# Substitutions in an antibody Fv designed against AlpA

The target is the putative DNA-binding transcriptional regulator AlpA from Microbacteriaceae.

Target sequence (residues cited without a prefix): MAQRTTPAGGEPAPLDPTRLDLTADGAPIMWTVEETAAFLGLTRHTLDVWRSSKAGGPVYVKIAGNRVRYFPADVRDWLIAQRRGS

Starting Fv (heavy chain H: and light chain L:, each numbered sequentially): VH: EVQLVESGGGVVQPGRSLRLSCAASGFTFSDHFMHWVRQAPGKGPEWVAVIDPRGSGTHSADSVKGRFTISRDNSFNTLYLQMNSLGPEDTAVYYCARSTGRDDDDDDDGSRWFWGQGTLVTVSS VL: QSVLTQPPSVSGAPGQRVTISCTGSSSNIGFGVVVHWYQQLPGRAPKLLIFDNNKRPSGVPDRFSGSKSGTSASLAITGLQTEDEAYYYCQSMDISLIEQVFGGGTKVTVL

Backbone model:
């Protein structure tokens, strides 16, 4: 599994493999930056700025070619954490 | 041309079920989050449910959770809404809606929110 | 009751400017989520008018504009025309509900 990164720093909590969404072939489903922004109601730019400035946002991974991806479970966990901080 | 065509609406008695379908064309269906949104007569829209591009992740409004199930078949470019235990409060026009796709930098509007024309569901005793 | 609050109606004469407010909270517009606006003609589906706060889709005249500040958004129509008579709705994500939320709608009447 690709290395998961917390944008604000620190080690991300382990992701339970049973919470992964899977393709028909059993590979983990990951969202692009655009898909993640769409789900959250944000823009790609906002997520890009948060990652580069280490200011927040969901746990992400980098895959081949330095492309950024998100596990849906990590995005949902991050969103739930934002509700607690409201 | 982007098209979303809903079907399966009609008049049903309380407690019954209906299944809505939405046929998509003119865009890459499997690249988009898809939604159901409903609008009761004389009211604003109410979001119902979303499904991710690959069909694995779903989320529904609290008002329909446990009764309605969103699903999709990317082989046939079709979105579905299974509606169980219908009541009068579910009476509305149900719209199939597409939201953002893979690339939100595209200047053509093909990756932005788009709504079908809707199908009317009336729950009446 | 709608999560986002809009005035029920606004009116103006041809050529005038009208504005429509969309008031939310810290769990939606105030969190920083984007706001979309729709125009709905009678008997028709809502049509995207403004997306991502202030962007216009192709074919939408530049007399329509959107803005966002704090917990509120605003749609402005300048040079009001008779065909602008319609219902207008705002939309955003709400992070507390994990839902898309809409305003109750504003009827624009052209006098």
């Amino acid at each position: 599994m690709a290395q998961r990164t917390t944008p604000a720093g620190g080690e991300p909590a382990p992701l339970d493999p049973t919470r992964l969404d899977l393709t028909a072939d059993g590979a983990p489903i990951m969202w692009t930056v655009e898909e993640t922004a769409a789900f959250l109601g944000l823009t790609r730019h906002t997520l890009d700025v948060w990652r580069s400035s280490k200011a927040g946002g969901p746990v992400y991974v980098k895959i081949a070619g330095n492309r950024v991806r998100y596990f849906p479970a990590d995005v949902r966990d991050w969103l739930i954490a934002q509700r607690r901080g409201s | 041309e982007v098209q979303l065509v809903e079907s399966g609406g009609g008049v049903v008695q309380p407690g019954r079920s209906l299944r809505l379908s939405c046929a998509a064309s003119g865009f890459t269906f499997s690249d988009h989050f898809m939604h159901w949104v409903r609008q009761a007569p004389g009211k604003g829209p109410e979001w119902v449910a979303v499904i991710d591009p690959r069909g694995s992740g779903t989320h529904s409004a609290d008002s329909v959770k446990g009764r309605f199930t969103i699903s999709r078949d990317n082989s046939f470019n079709t979105l579905y809404l299974q509606m169980n235990s219908l009541g009068p409060e579910d009476t509305a026009v149900y719209y199939c809606a597409r939201s953002t796709g893979r690339d939100d930098d595209d200047d053509d509007d093909g990756s932005r929110w788009f709504w079908g024309q809707g199908t009317l569901v009336t729950v009446s005793s | 009751q709608s999560v986002l609050t809009q005035p029920p109606s606004v009116s103006g004469a041809p050529g005038q400017r009208v504005t429509i407010s969309c008031t939310g909270s810290s769990s939606n517009i105030g969190f920083g989520v984007v706001v979309h606006w729709y125009q709905q003609l009678p008997g028709r589906a809502p049509k995207l008018l403004i997306f991502d706060n202030n962007k216009r889709p192709s074919g939408v005249p530049d007399r329509f504009s959107g803005s966002k500040s704090g917990t509120s958004a605003s749609l402005a129509i300048t040079g009001l025309q008779t065909e602008d008579e319609a219902y207008y709705y705002c939309q955003s994500m709400d992070i507390s509900l994990i839902e898309q939320v809409f305003g109750g709608g504003t009827k624009v009447t052209v006098l």

All structures, and every verdict on whether a substitution strengthens, weakens or preserves binding, are computed rather than measured.

## 1. H:Arg54→Asn

In CDR-H2, H:Arg54 rests against the target's Ile29 and forms a salt bridge with Glu35. Asparagine is predicted to destabilize the complex severely, so the starting design remains the current lead. The variant has no reliable modelled pose, but a short, neutral amide probably cannot replace arginine's reach and charge.

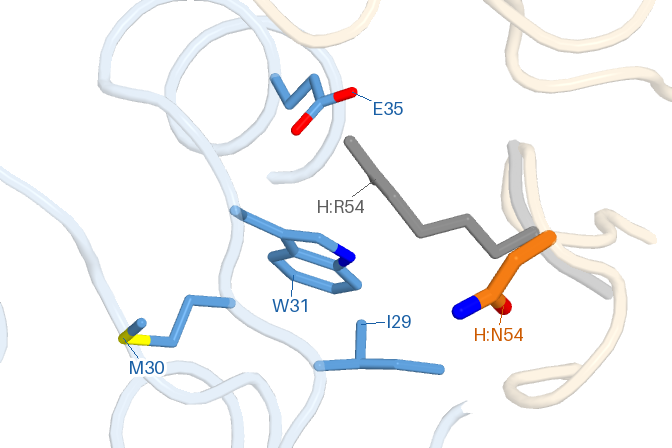
H:Arg54→Asn overlaid on the earlier pose, with the old side chain gray, the new one orange, and target residues Ile29, Met30, Trp31 and Glu35 blue. In every panel, a dashed line is a polar contact in that particular model; the description keeps to bonds found in a majority of the models.

## 2. L:Phe31→His

The ring of L:Phe31, in CDR-L1, lies against Trp78 and Gln82. A large loss of stability is predicted for the complex with histidine, and its geometry is uncertain. The smaller, more polar ring is presumably a poorer partner for the tryptophan.

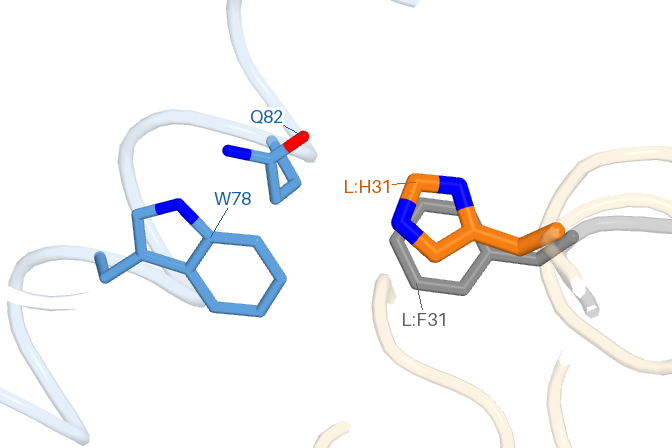
L:Phe31→His beside target residues Trp78 and Gln82.

## 3. H:Phe33→Ile

H:Phe33 in CDR-H1 contacts Trp31, Glu35 and Phe39. Isoleucine is predicted to destabilize the complex greatly, and no dependable pose emerges. Both residues are nonpolar, which suggests that the site depends on phenylalanine's particular shape.

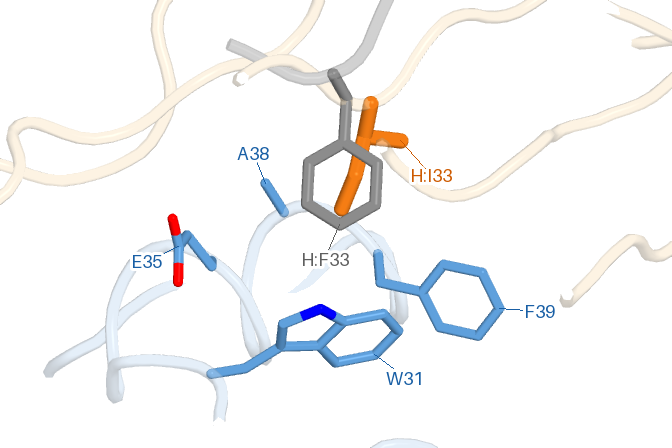
H:Phe33→Ile among target residues Trp31, Glu35, Ala38 and Phe39.

## 4. H:Ser56→Asp

This variant places aspartate in CDR-H2, where H:Ser56 sits against Asp21. The complex is predicted to be less stable. Its contacts cannot be assigned with confidence, although repulsion between neighbouring carboxylates is a plausible cause.

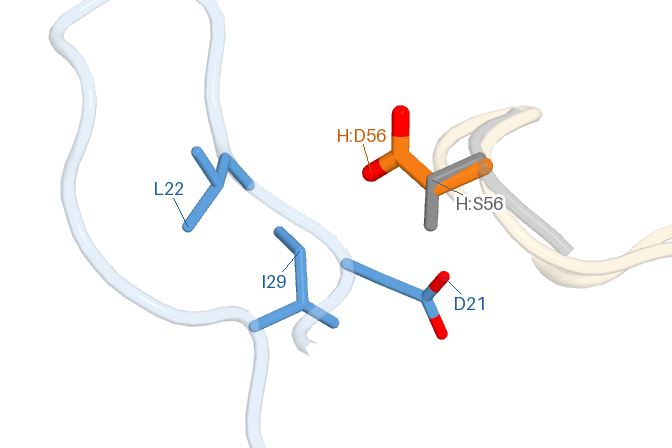
H:Ser56→Asp with target residues Asp21, Leu22 and Ile29.

## 5. L:Ser96→Asp

L:Ser96 in CDR-L3 hydrogen-bonds to Arg83 through its backbone. Aspartate is predicted to destabilize the complex. It nevertheless keeps that bond, packs against Arg83 and adds a hydrogen bond to the backbone of Arg84, so the contacts do not explain the loss.

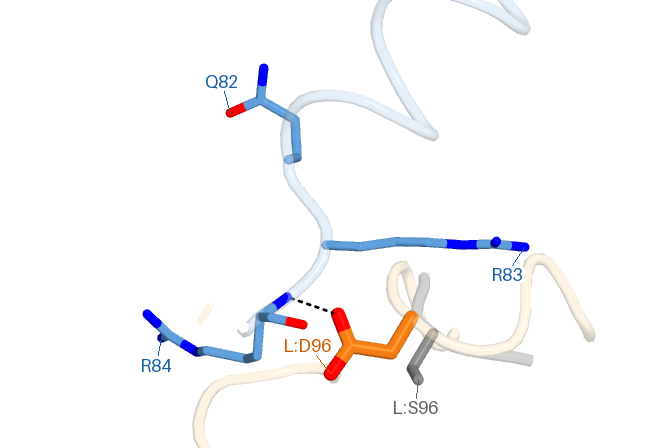
L:Ser96→Asp alongside target residues Gln82, Arg83 and Arg84.

## 6. H:Arg102→Tyr

In CDR-H3, H:Arg102 only grazes Thr32 and Glu34. The prediction for tyrosine is a destabilized complex. The new ring makes marginal contact with Thr32 and Glu35, so it may give up an attraction to the nearby glutamates for little packing in return.

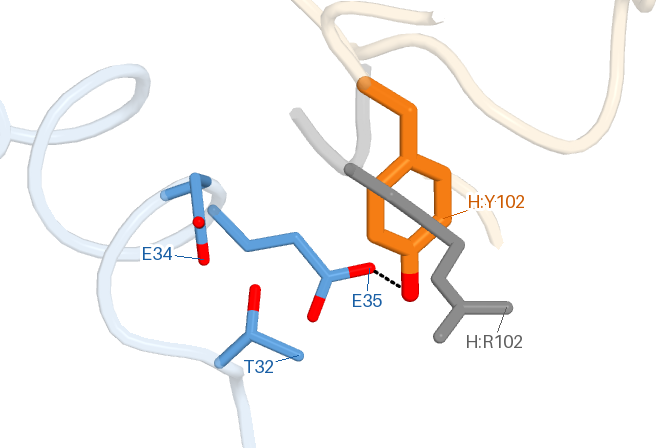
H:Arg102→Tyr near target residues Thr32, Glu34 and Glu35.

## 7. H:Arg102→Phe

The same arginine, at the fringe of Thr32 and Glu34, now becomes phenylalanine. This is predicted to destabilize the complex strongly relative to the current lead, leaving the pose unresolved. Both aromatic substitutions remove a positive charge, consistent with this acidic patch favoring a basic neighbour.

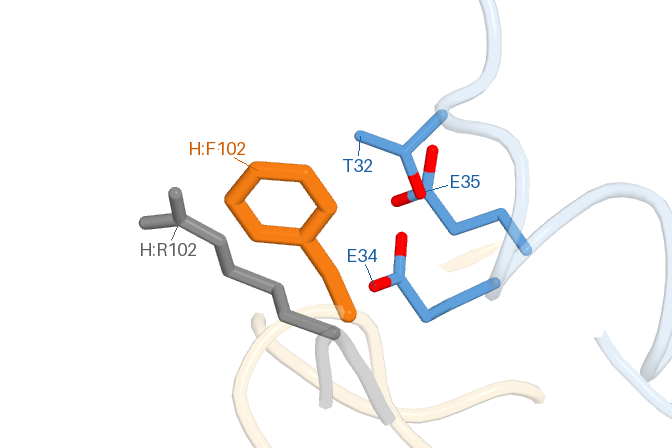
H:Arg102→Phe near target residues Thr32, Glu34 and Glu35.

## 8. H:Pro53→Tyr

H:Pro53 in CDR-H2 rests on Glu35. With tyrosine in its place, the predicted stability of the complex falls sharply. The Fv cannot be placed reliably, perhaps because the bulky ring crowds the site or because the loop needs proline's rigidity.

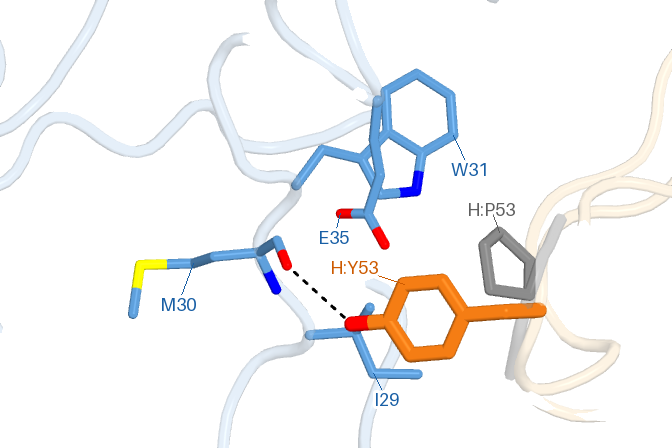
H:Pro53→Tyr with target residues Ile29, Met30, Trp31 and Glu35.

## 9. L:Gly32→Phe

Phenylalanine replaces L:Gly32, a CDR-L1 residue that just brushes Leu42. The substitution is predicted to destabilize the complex. The ring reaches Trp50, and a close approach of like charges between H:Asp104 and Glu34 disappears, but neither change accounts for the result. The loop may need glycine's backbone freedom.

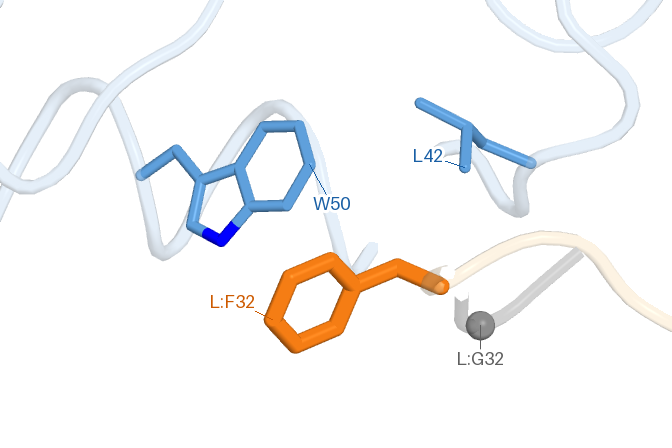
L:Gly32→Phe beside target residues Leu42 and Trp50.

## 10. H:Gly57→Ser

H:Gly57 in CDR-H2 makes only glancing contact with Arg76. Serine is predicted to stabilize the complex, and this variant becomes the current lead.

H:Ser57 hydrogen-bonds to Arg76. Meanwhile, the acidic H:Asp52 is no longer close to Asp21, and H:Ser56 loses its packing on that same residue. The gain probably reflects the added polar contact, possibly helped by reduced charge repulsion.

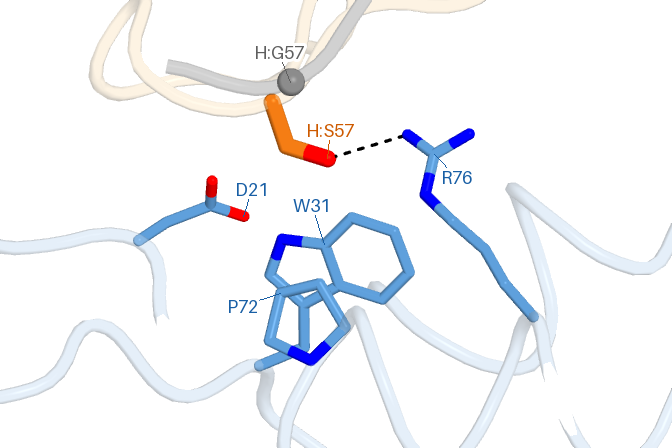
H:Gly57→Ser with target residues Asp21, Trp31, Pro72 and Arg76.

## 11. H:Phe33→Tyr

In the current lead, H:Phe33 is surrounded by Trp31, Glu35, Ala38 and Phe39. Tyrosine keeps the ring and adds a hydroxyl. It is predicted to destabilize the complex severely, with no trustworthy pose. Together with the isoleucine result, this suggests a closely fitted site in which the hydroxyl lacks either room or a partner.

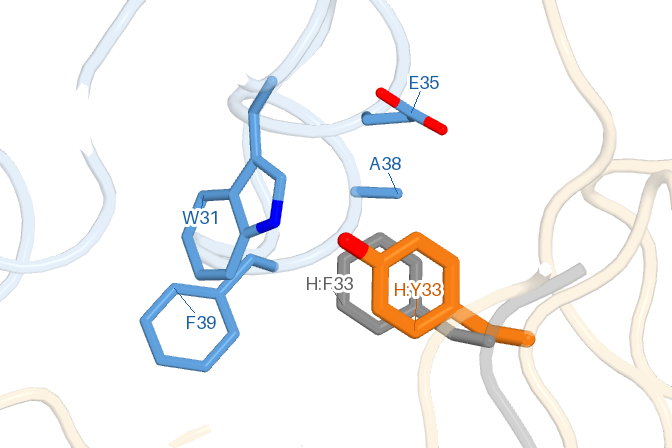
H:Phe33→Tyr among target residues Trp31, Glu35, Ala38 and Phe39.

## 12. H:Asp104→Asn

H:Asp104 in CDR-H3 lies against Glu34, bringing negative charges together. Asparagine is predicted to leave the stability of the complex essentially unchanged, and it is not carried forward. The amide hardly reaches Glu34, so lost packing may offset the relief from repulsion.

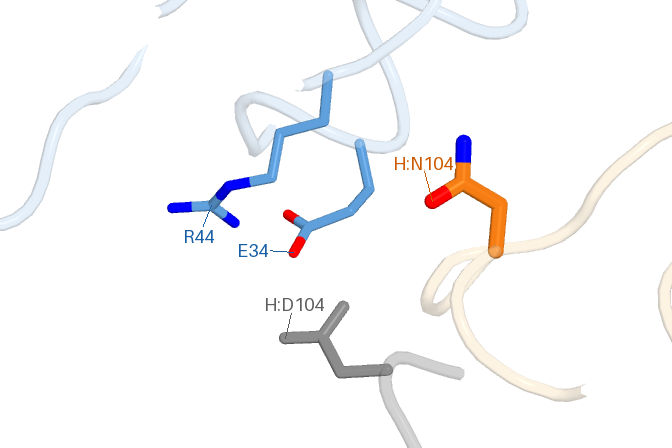
H:Asp104→Asn with target residues Glu34 and Arg44, the earlier binder overlaid on the new pose.

## 13. H:Phe33→Leu

Leucine takes the place of the CDR-H1 ring that contacts Trp31, Glu35, Ala38 and Phe39. The complex is predicted to be far less stable, and its arrangement is uncertain. Since isoleucine, tyrosine and leucine all fare badly, the site appears to prefer a flat, wholly nonpolar ring.

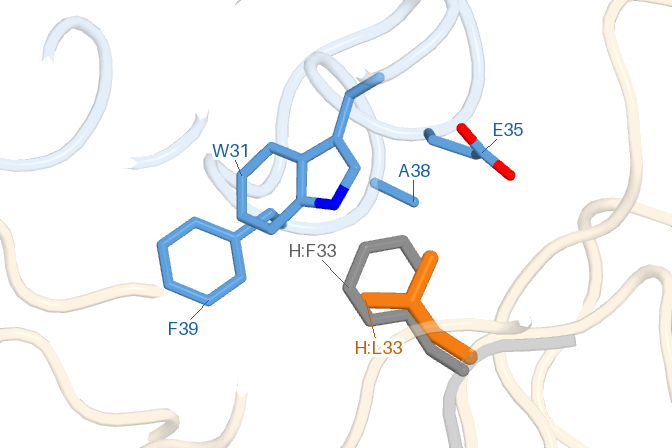
H:Phe33→Leu among target residues Trp31, Glu35, Ala38 and Phe39.

## 14. H:Asp52→Phe

H:Asp52 in CDR-H2 both packs against Trp31 and hydrogen-bonds to it. Phenylalanine is predicted to stabilize the complex, and it joins H:Ser57 in the current lead.

The new ring contacts Trp31, Glu35 and Phe39, and the surrounding contacts rearrange. H:Ser57 now packs against and hydrogen-bonds to Trp31, while H:His59 meets Phe39. H:Phe33 gives up Trp31 and Phe39, and H:Arg54 leaves Ile29. An aromatic ring probably covers this surface better than a carboxylate, which is costly to shield from water and poorly suited to the neighbourhood of Glu35.

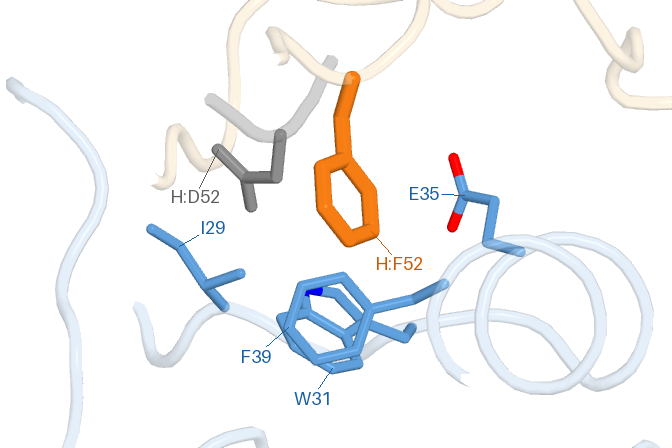
H:Asp52→Phe with target residues Ile29, Trp31, Glu35 and Phe39.

## 15. L:Met93→Phe

L:Met93 in CDR-L3 lies across Leu40 and Gly41. Here phenylalanine is predicted to destabilize the complex. The ring keeps Leu40 and exchanges Gly41 for Phe39, while L:Phe31 gains contact with Trp50. These contacts offer no clear explanation, though flexible methionine may fit the space more easily.

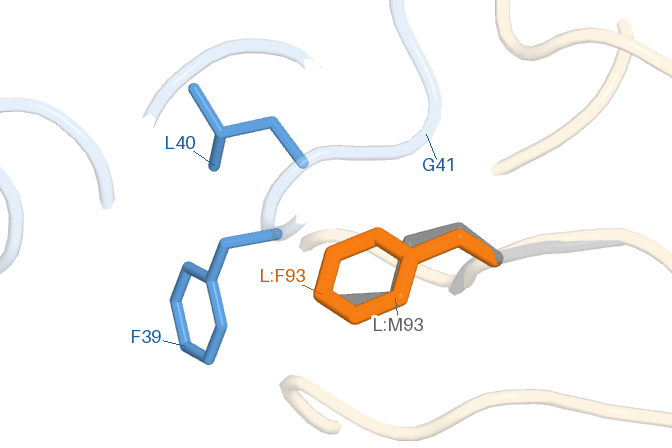
L:Met93→Phe beside target residues Phe39, Leu40 and Gly41.

## 16. L:Val33→Phe

In CDR-L1, L:Val33 sits against Gly41. Pronounced destabilization of the complex is predicted for phenylalanine, and no pose is well defined. The larger side chain might push the loop away and disrupt the backbone hydrogen bond between L:Val34 and Gly41.

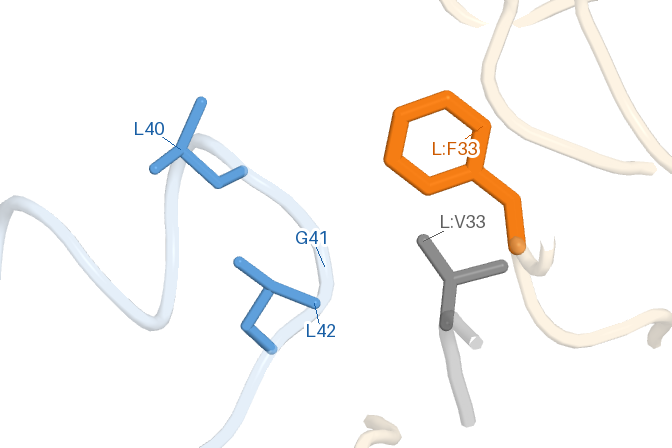
L:Val33→Phe beside target residues Leu40, Gly41 and Leu42.

## The final design and what the predictions favor

The best design carries H:Gly57→Ser and H:Asp52→Phe. It is predicted to form a much more stable complex than the starting Fv, although confidence in its modelled interface is only moderate.

Final sequence: VH: EVQLVESGGGVVQPGRSLRLSCAASGFTFSDHFMHWVRQAPGKGPEWVAVIFPRGSSTHSADSVKGRFTISRDNSFNTLYLQMNSLGPEDTAVYYCARSTGRDDDDDDDGSRWFWGQGTLVTVSS VL: QSVLTQPPSVSGAPGQRVTISCTGSSSNIGFGVVVHWYQQLPGRAPKLLIFDNNKRPSGVPDRFSGSKSGTSASLAITGLQTEDEAYYYCQSMDISLIEQVFGGGTKVTVL

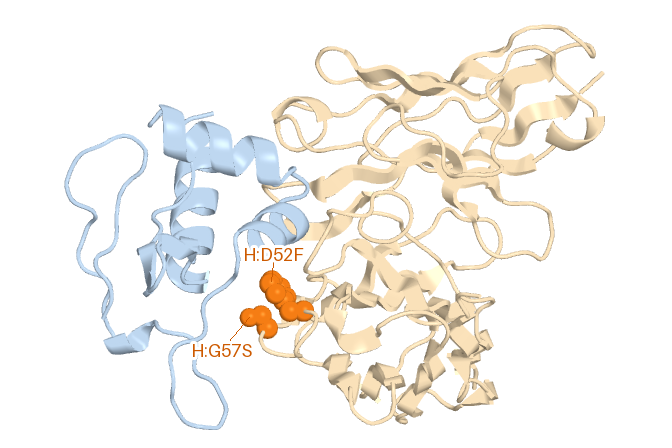
The whole final complex, with the target pale blue, the binder pale orange and the side chains that differ from the start as orange spheres.

On the heavy chain, the predictions favor aromatic cover for the target's Trp31, Glu35, Ala38 and Phe39. H:Phe52 and H:Phe33 provide it, supported by H:His59 and by a small hydrogen-bonding residue, H:Ser57. They also favor keeping H:Pro53 and the positive charges of H:Arg54 and H:Arg102 near the target's glutamates. Those preferences, like the one for H:Phe33, come from variants that lack H:Phe52.

On the light chain, the predictions favor the starting residues: aromatic L:Phe31 against Trp78, compact L:Gly32 and L:Val33 near the backbone bond from L:Val34 to Gly41, flexible L:Met93 on Leu40, and neutral L:Ser96 at Arg83. L:Ile95 and L:Ile98 add nonpolar contact with Leu79, though no variant tests them.

The predictions argue against aliphatic or hydroxyl-bearing replacements for H:Phe33, aspartate in place of H:Ser56 or L:Ser96, and bulky rings at H:Pro53, H:Arg102, L:Gly32, L:Val33 or L:Met93. Extra contacts alone are a poor guide, since several variants gain them while losing predicted stability.